Design review of a minibinder against Microlunatus RimI

The target is the ribosomal protein S18 acetylase RimI from Microlunatus, possibly one domain of it: MPDLTLARVTYADPDARTLTEEVQAYYREIYGGPDDSPLTEAELTPPTGLFLLARLDDEPVGMAGWRRIEPVDALGGTRPAEVRRMYTRPAARHRGVARALLHELERTATAYGADVMVLSTGGVQADAVAFYRACGYTDVPPFGHWAGSPGIVCLARRLTS

The starting design is a 63-residue, three-helix minibinder: MKRNKRYSPSARRFIRELRKQPKFANSSDEELFEIQKEMRKILKEYGFPAEGYGKLMERILNR

Predicted starting complex, target first:
């Protein structure tokens, strides 16, 4: 079994840049430009954010981060953190990489004072929705930049201290 | 041909939500399902779980 490791990194990390470019190249091809929802590297930096890289052995296979956001209607939480930039390479899917990333995001966001983790995805991304629901996430009212997007699904999970 | 095609729960939800948009109010289930398939293919190719839904939907609405 390959060893899965998680490391805190910044967008400057060469492996994080490689994975980010894979996603951004796709966005450029399909949309003519990058994902334009607001997100800066500073937002994915402690204490109000964090960014993680996952490796199987020495191979980078995934990434994800969280950032603190202004309160939204999510399970009575008042200090939300939002999952951003969750990505796993196709060849590494179904090996627990996304679950490991999510658990570490939850652990670190809790340690930095968040009381609810939130995210948005499209309902058409059925595997993503099923993944988060299997991890204990439940539907909440739409929030954020894409709240009005048809078919958006917003999910949340309370974080235990 | 009978239009009693069974769609998955996520496909049915997508069709319902997209039909609420004025552009798609009179579209057939089959037309909206084809859009759903296109989006699923695009989003699956570049990561799972992945961001990008909102930008892709914006493009669909502006076609």
């Amino acid at each position: 079994m390959p060893d899965l490791t998680l490391a805190r990194v910044t967008y400057a990390d060469p492996d994080a840049r490689t994975l980010t470019e894979e996603v951004q190249a796709y966005y450029r091809e399909i949309y003519g430009g990058p994902d334009d929802s607001p997100l800066t590297e500073a937002e994915l930096t402690p204490p109000t954010g964090l960014f993680l890289l996952a490796r199987l052995d020495d191979e980078p296979v995934g990434m994800a981060g969280w950032r603190r956001i202004e309160p939204v209607d999510a399970l009575g939480g008042t200090r939300p953190a939002e999952v951003r930039r969750m990505y796993t390479r196709p060849a590494a899917r179904h090996r627990g990489v996304a679950r490991a990333l999510l658990h570490e995001l939850e652990r670190t966001a809790t340690a930095y004072g968040a009381d609810v983790m939130v995210l948005s995805t499209g309902g058409v991304q059925a595997d993503a929705v099923a993944f988060y629901r299997a991890c204990g996430y439940t539907d909440v009212p739409p929030f954020g930049h894409w709240a009005g997007s048809p078919g958006i699904v917003c999910l949340a999970r309370r974080l235990t201290s | 041909m009978k239009r009693n095609k069974r769609y998955s729960p996520s496909a049915r939800r997508f069709i319902r939500e997209l039909r609420k948009q004025p552009k798609f109010a009179n579209s057939s289930d089959e037309e909206l399902f084809e859009i759903q398939k296109e989006m699923r293919k695009i989003l699956k190719e570049y990561g799972f779980p992945a961001e990008g839904y909102g930008k892709l939907m914006e493009r669909i609405l502006n076609r």

The binder's first two helices rest on target Val124, and the second also reaches target Tyr26. The following loop sets binder Phe48 and Pro49 beside target Ala128. In the third helix, binder Glu51 pairs with target Arg84 and Arg85, while binder Tyr53 lies against the target's Pro150 loop. All structures and outcomes here are computed, and no affinity has been measured. Each candidate mutates the binder in the best design so far and is compared with that design.

1. The candidate changes phenylalanine 14 to methionine, glutamine 21 to leucine and glutamate 51 to tyrosine. Phe14 touches target Val124, Gln21 touches target Pro150, and Glu51 forms salt bridges with target Arg84 and Arg85. Predicted affinity decreases, and the starting design stays. The model finds no reliable placement, so new contacts are unknown. Losing the acid beside two arginines is a plausible cause.

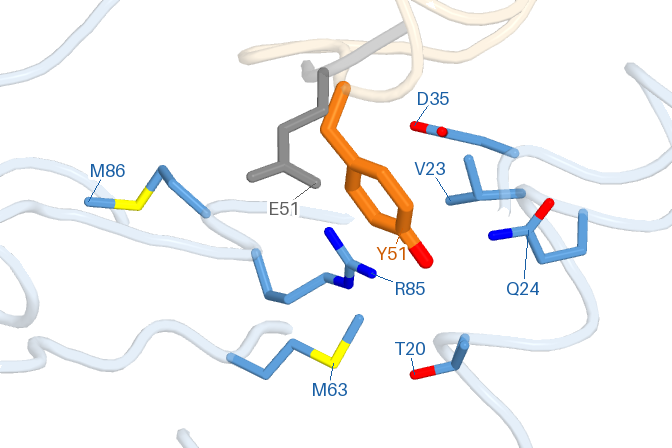
Glutamate 51 to tyrosine near target Gln24, Asp35 and Arg85, with the old side chain gray, the new one orange and target residues blue. Only one of the repeated predictions is pictured each time, with dashes for its possible hydrogen bonds; only those that persist from model to model count as bonds in the text.

2. Leucine 43 to isoleucine, tyrosine 46 to phenylalanine and phenylalanine 48 to aspartate come together. The old residues lie against target Gln125, Tyr26 and the Arg93/Asp127/Ala128 patch, respectively. The set is computed to be unfavorable and is dropped. Its position on the target is uncertain, but Asp48 would trade a ring for a negative charge near target Asp127, which may be costly.

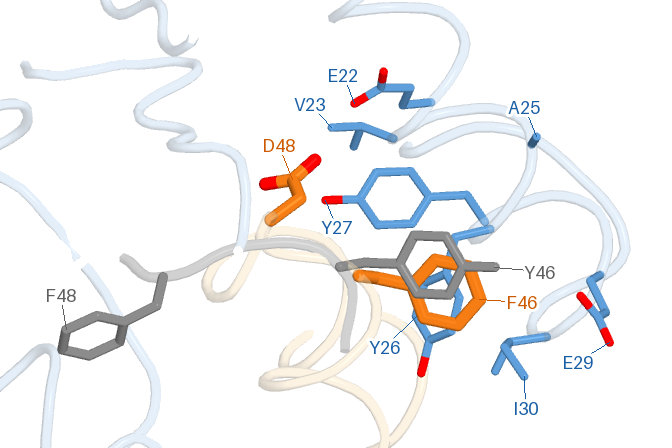
Phenylalanine 48 to aspartate and tyrosine 46 to phenylalanine, overlaid on the earlier pose, with target Val23, Tyr26 and Tyr27.

3. The mutations are serine 10 to alanine, arginine 40 to glutamine and methionine 57 to leucine. Ser10 grazes target Gly123 and Ala126, Arg40 meets target Val124, and Met57 meets target Pro150. This candidate is less likely to bind, by the model, and is set aside. It has no dependable pose, and the old contacts do not explain why.

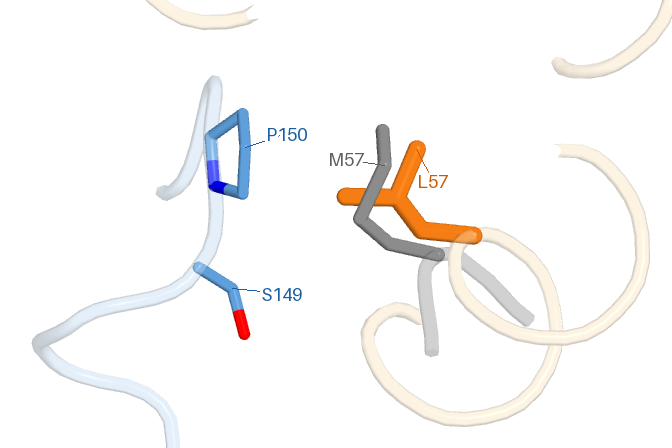
Methionine 57 to leucine beside target Ser149 and Pro150.

4. This candidate takes leucine 43 to phenylalanine, lysine 44 to glutamate, alanine 50 to leucine and glycine 54 to arginine. Leu43 rests on target Gln125, the backbones of Lys44 and Ala50 hydrogen-bond to target Arg93 and Gln125 respectively, and Gly54 skims target Trp146 and Ser149. The mutations are predicted to weaken binding greatly and are discarded. No clear complex emerges, perhaps because large side chains crowd the space around positions 50 and 54.

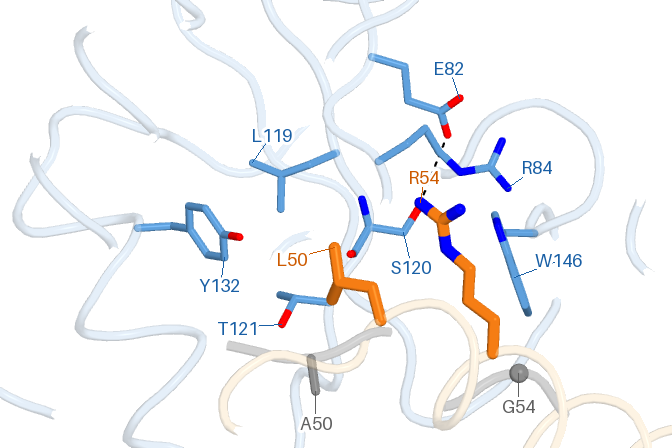
Glycine 54 to arginine and alanine 50 to leucine, with target Arg84, Ser120 and Trp146.

5. Here the mutations are phenylalanine 48 to asparagine, tyrosine 53 to phenylalanine, glycine 54 to phenylalanine and leucine 61 to lysine. Phe48 contacts target Ala128 and its neighbors, Tyr53 covers target Gly122, Val124 and Pro150 to Ile152, Gly54 lies near target Trp146, and Leu61 touches target Pro150. Predicted affinity decreases sharply, so the starting design remains. The binder cannot be placed reliably. Possible causes include lost nonpolar packing and removal of the Tyr53 hydroxyl, the side chain's link to the target Pro150 backbone.

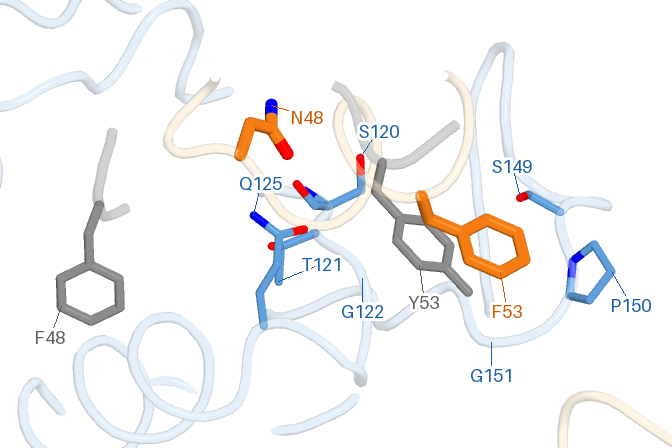
Tyrosine 53 to phenylalanine and phenylalanine 48 to asparagine, overlaid on the earlier pose, with target Thr121, Gln125 and Pro150.

6. The candidate combines arginine 40 to glutamine, glutamate 45 to proline, tyrosine 46 to histidine and proline 49 to aspartate. Arg40 touches target Val124, Glu45 brushes target Tyr26 and Pro90, Tyr46 rests on target Tyr26, and Pro49 sits among target Met86, Ala128, Phe131 and Tyr132. The set is predicted to strengthen binding, and all four mutations carry forward. Gln40 adds a hydrogen bond to the target Val124 backbone, the Pro45 backbone bonds to target Arg93, and His46 stays on target Tyr26. Asp49 forms a salt bridge with target Arg85, while binder Phe48 moves into the pocket Pro49 leaves. This rearrangement seems to match both ring and acid to suitable partners, though no mutation is isolated.

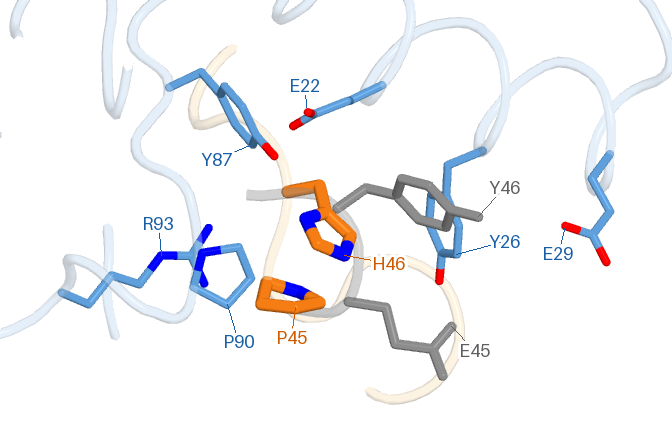
Tyrosine 46 to histidine and glutamate 45 to proline, with target Tyr26, Pro90 and Arg93.

7. Glutamine 40 to arginine and proline 45 to glutamate accompany phenylalanine 48 to aspartate. Gln40 and Pro45 hydrogen-bond to target Val124 and Arg93, and Phe48 fills the pocket of target Met86, Ala128, Phe131 and Tyr132. The candidate is much less likely to bind, by the model, and is not kept. Its pose is unresolved. Burying a carboxylate in that largely nonpolar pocket would be expensive and is the likeliest explanation.

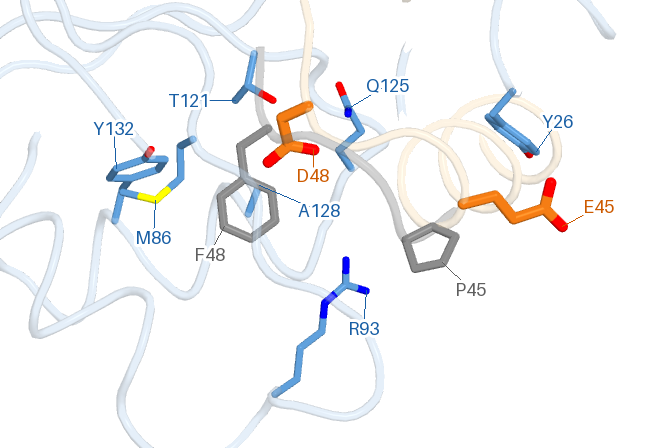
Phenylalanine 48 to aspartate and proline 45 to glutamate, overlaid on the earlier pose, with target Met86, Arg93 and Tyr132.

8. The mutations are isoleucine 42 to methionine, leucine 43 to glutamate and tyrosine 53 to phenylalanine. Ile42 contacts target Tyr26 and Ile30, Leu43 leans on target Gln125, and Tyr53 hydrogen-bonds to the target Pro150 backbone. Together they are predicted to be very harmful and are left behind. No trustworthy pose results. The missing hydroxyl is again a suspect, as is the new charge at position 43.

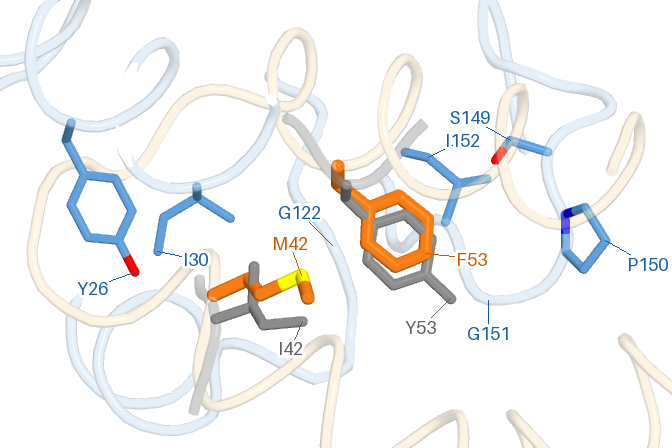
Tyrosine 53 to phenylalanine and isoleucine 42 to methionine, with target Tyr26, Ile30 and Pro150.

9. The only mutation is glycine 52 to tyrosine, early in the third helix, where the glycine backbone hydrogen-bonds to target Tyr31. Predicted affinity increases, and this becomes the best design so far. The ring settles against target Val23, Tyr27 and Arg85, probably filling space that glycine leaves empty. Binder Asp49 gains packing on target Arg84 and Arg85, and binder Lys55 pairs with target Asp35. Some contacts go, including that of binder Phe48 with target Tyr132.

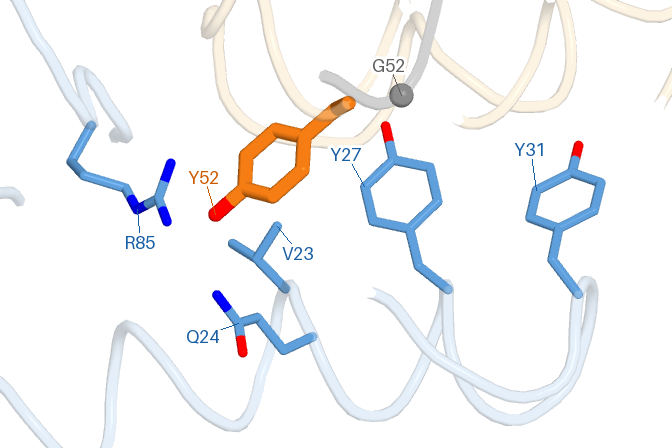
Glycine 52 to tyrosine among target Val23, Tyr27 and Arg85.

10. Leucine 56 to isoleucine alters a third-helix residue that rests on target Tyr31. The mutation is predicted to be harmless but brings no gain, so Leu56 stays. Isoleucine keeps the contact, although binder Ile42 loses its packing on target Tyr26. Either nonpolar shape appears to serve.

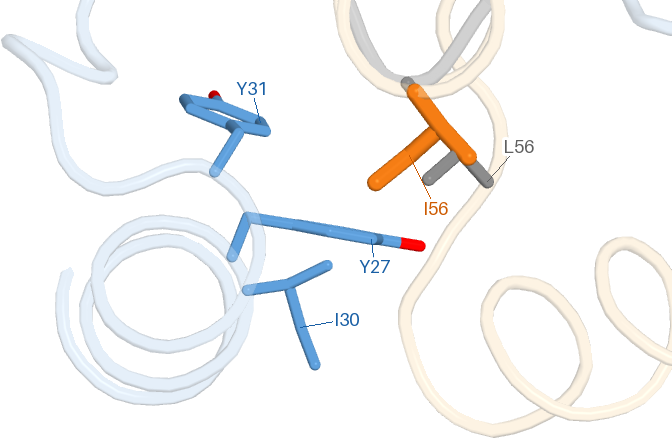
Leucine 56 to isoleucine beside target Tyr27, Ile30 and Tyr31.

11. The candidate takes glutamine 40 to arginine, aspartate 49 to glutamate and tyrosine 52 to phenylalanine. Gln40 bonds to target Val124, Asp49 pairs with target Arg84 and Arg85, and Tyr52 touches target Val23, Tyr27 and Arg85. Predicted affinity is about unchanged, and the mutations are not adopted. Arg40 and Glu49 reproduce the old contacts, while Phe52 keeps target Val23 and Tyr27 and exchanges Arg85 for Tyr31. This suggests that the charge at 49 and the ring at 52 matter more than exact identity.

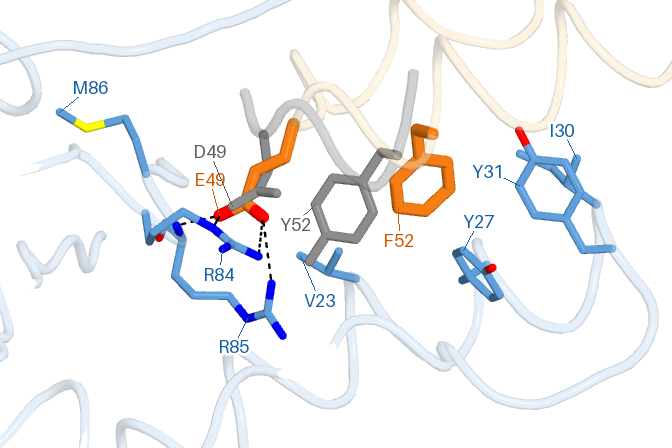
Tyrosine 52 to phenylalanine and aspartate 49 to glutamate, with target Tyr27, Arg84 and Arg85.

12. Methionine 39 to histidine changes a second-helix residue that only grazes target Val124. It is computed to be strongly unfavorable, and Met39 is retained. The model cannot settle on a complex. So light a contact does not explain the loss; methionine may instead support the binder's own fold in a way a rigid, polar ring cannot.

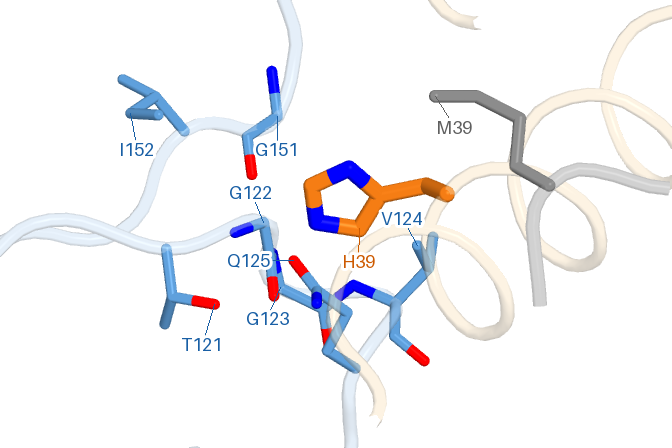
Methionine 39 to histidine, overlaid on the earlier pose, with target Gly123, Val124 and Gln125.

13. The loop receives proline 45 to glutamate, histidine 46 to tyrosine, phenylalanine 48 to serine and aspartate 49 to asparagine. In order, the old residues contact target Arg93, Tyr26 and Tyr27, Met86 and Ala128, and Arg84 and Arg85. The set is predicted to weaken binding and is dropped. Glu45 keeps the backbone bond to target Arg93, and Tyr46 stays on target Tyr26. Ser48 shifts to target Thr121 and Gln125, while Asn49 merely skims target Ser120 and Thr121. The new polar contacts apparently cannot repay the lost ring and salt bridges.

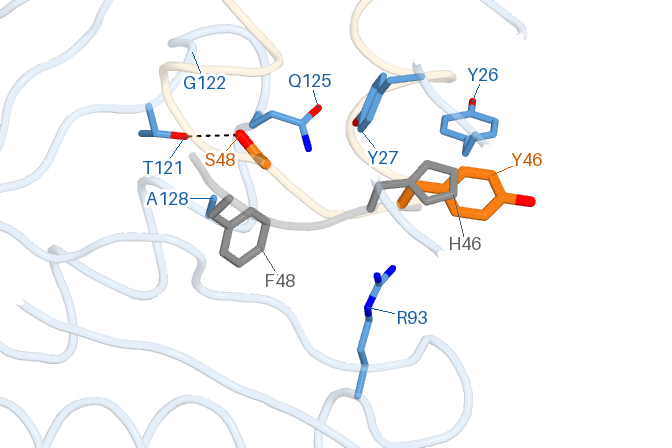
Histidine 46 to tyrosine and phenylalanine 48 to serine, with target Tyr26, Thr121 and Gln125.

14. The mutations are glutamate 17 to aspartate, histidine 46 to valine and arginine 59 to histidine. Glu17 touches target Gly151, His46 lies on target Tyr26 and Tyr27, and Arg59 rests on target Tyr31 and bonds to its backbone. The candidate is more likely to bind, by the model, and all three are kept. Asp17 makes only light contact, His59 stays on target Tyr31 without the hydrogen bond, and Val46 meets target Val23 and Tyr26. Binder Pro45 gains target Tyr26, the binder Gly47 backbone bonds to target Gln125, and binder Phe48 reaches target Phe131. Compact valine may let the loop seat more closely, although the credit cannot be divided.

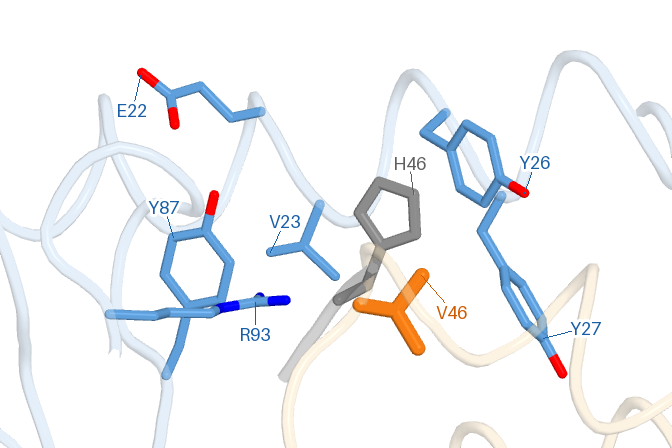
Histidine 46 to valine beside target Val23, Tyr26 and Tyr27.

15. Isoleucine 42 to tyrosine joins glutamate 51 to tryptophan and lysine 55 to histidine. Ile42 contacts target Tyr26 and Ile30, Glu51 bonds to target Ser37, Arg84 and Arg85, and Lys55 pairs with target Asp35 and touches Trp146. Predicted affinity decreases steeply, and the candidate is discarded. No convincing pose remains. Exchanging two charged side chains for rings probably sacrifices their salt bridges.

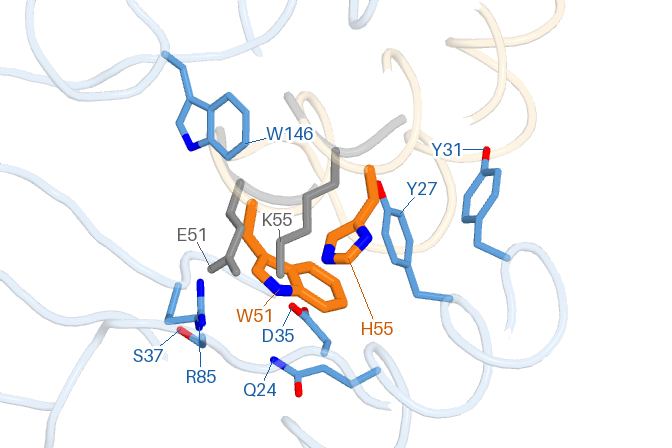
Glutamate 51 to tryptophan and lysine 55 to histidine, overlaid on the earlier pose, with target Asp35, Arg85 and Trp146.

16. The candidate changes alanine 50 to arginine, tyrosine 53 to leucine and glycine 54 to methionine. Ala50 touches target Ser120, Tyr53 spans target Gly122, Val124 and the Pro150 loop, and Gly54 lies near target Trp146 and Ser149. The set is computed to be highly unfavorable and is not kept. Its placement is uncertain, but the result fits both crowding at 50 and 54 and a need for tyrosine at 53.

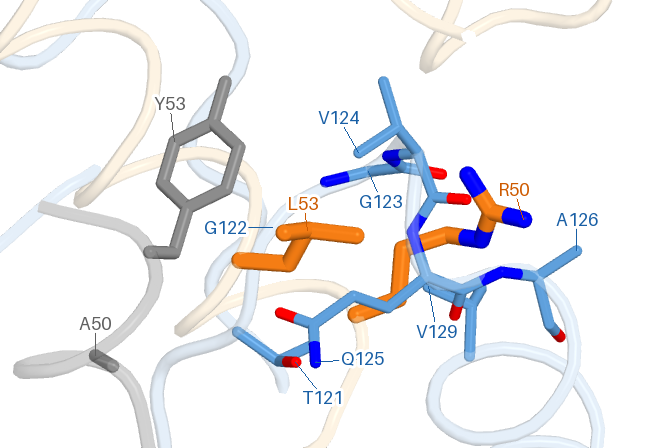
Tyrosine 53 to leucine and alanine 50 to arginine, overlaid on the earlier pose, with target Gly122, Val124 and Gln125.

17. The mutations are isoleucine 15 to phenylalanine, serine 28 to threonine and glutamine 36 to methionine. Of the old residues, only Gln36 steadily touches the target, at Val124. The set is predicted to be helpful and carries forward. Met36 keeps that contact, binder Tyr53 loses it, and Phe15 and Thr28 make no lasting target contacts. Nonpolar methionine may suit valine better, or the other mutations may steady the fold; the contacts do not settle it.

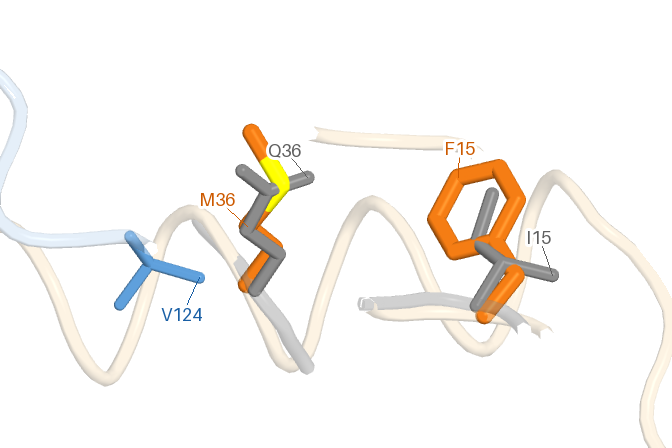
Glutamine 36 to methionine and isoleucine 15 to phenylalanine, with target Val124.

Candidate 17 is the best overall, with a confidently modelled interface and far better predicted binding than the start. It accumulates the mutations of candidates 6, 9, 14 and 17, with valine superseding histidine at position 46: MKRNKRYSPSARRFFRDLRKQPKFANSTDEELFEIMKEMQKILKPVGFDAEYYGKLMEHILNR

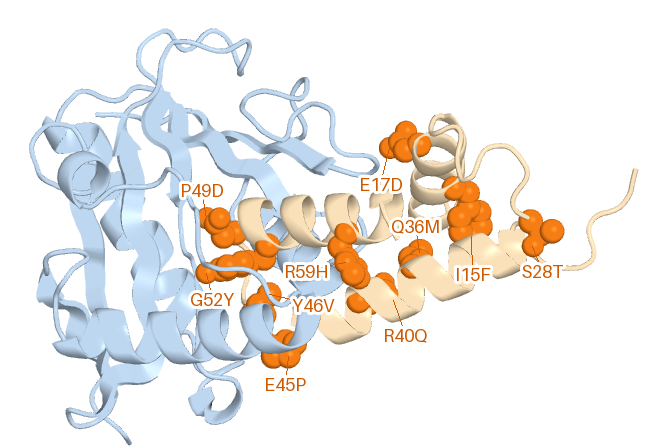
The final complex, with the target pale blue, the binder pale orange and side chains that differ from the start as orange spheres.

The predictions favor an interface carried by binder positions 48 to 53. They favor phenylalanine at 48 for the pocket of target Met86, Ala128, Phe131 and Tyr132, and acids at 49 and 51 facing target Arg84 and Arg85. Position 52 takes an aromatic ring against target Val23 and Tyr27, the only gain traced to a single mutation. Tyrosine at 53 supplies both packing and a hydrogen bond at target Pro150.

Around that center, the favored design has binder Pro45 and Val46 on target Tyr26, Met36 on target Val124, Leu43 on target Gln125 and Lys55 near target Asp35 and Asp36. Leucine or isoleucine serves at 56, and glutamine or arginine at 40. The predictions argue against histidine at 39, even though that position lies at the edge of the interface. They also disfavor polar residues at 48, rings at 51, bulk at 50 or 54, and replacing Leu43 or Tyr53, though each of these warnings rests on mutations made in combination.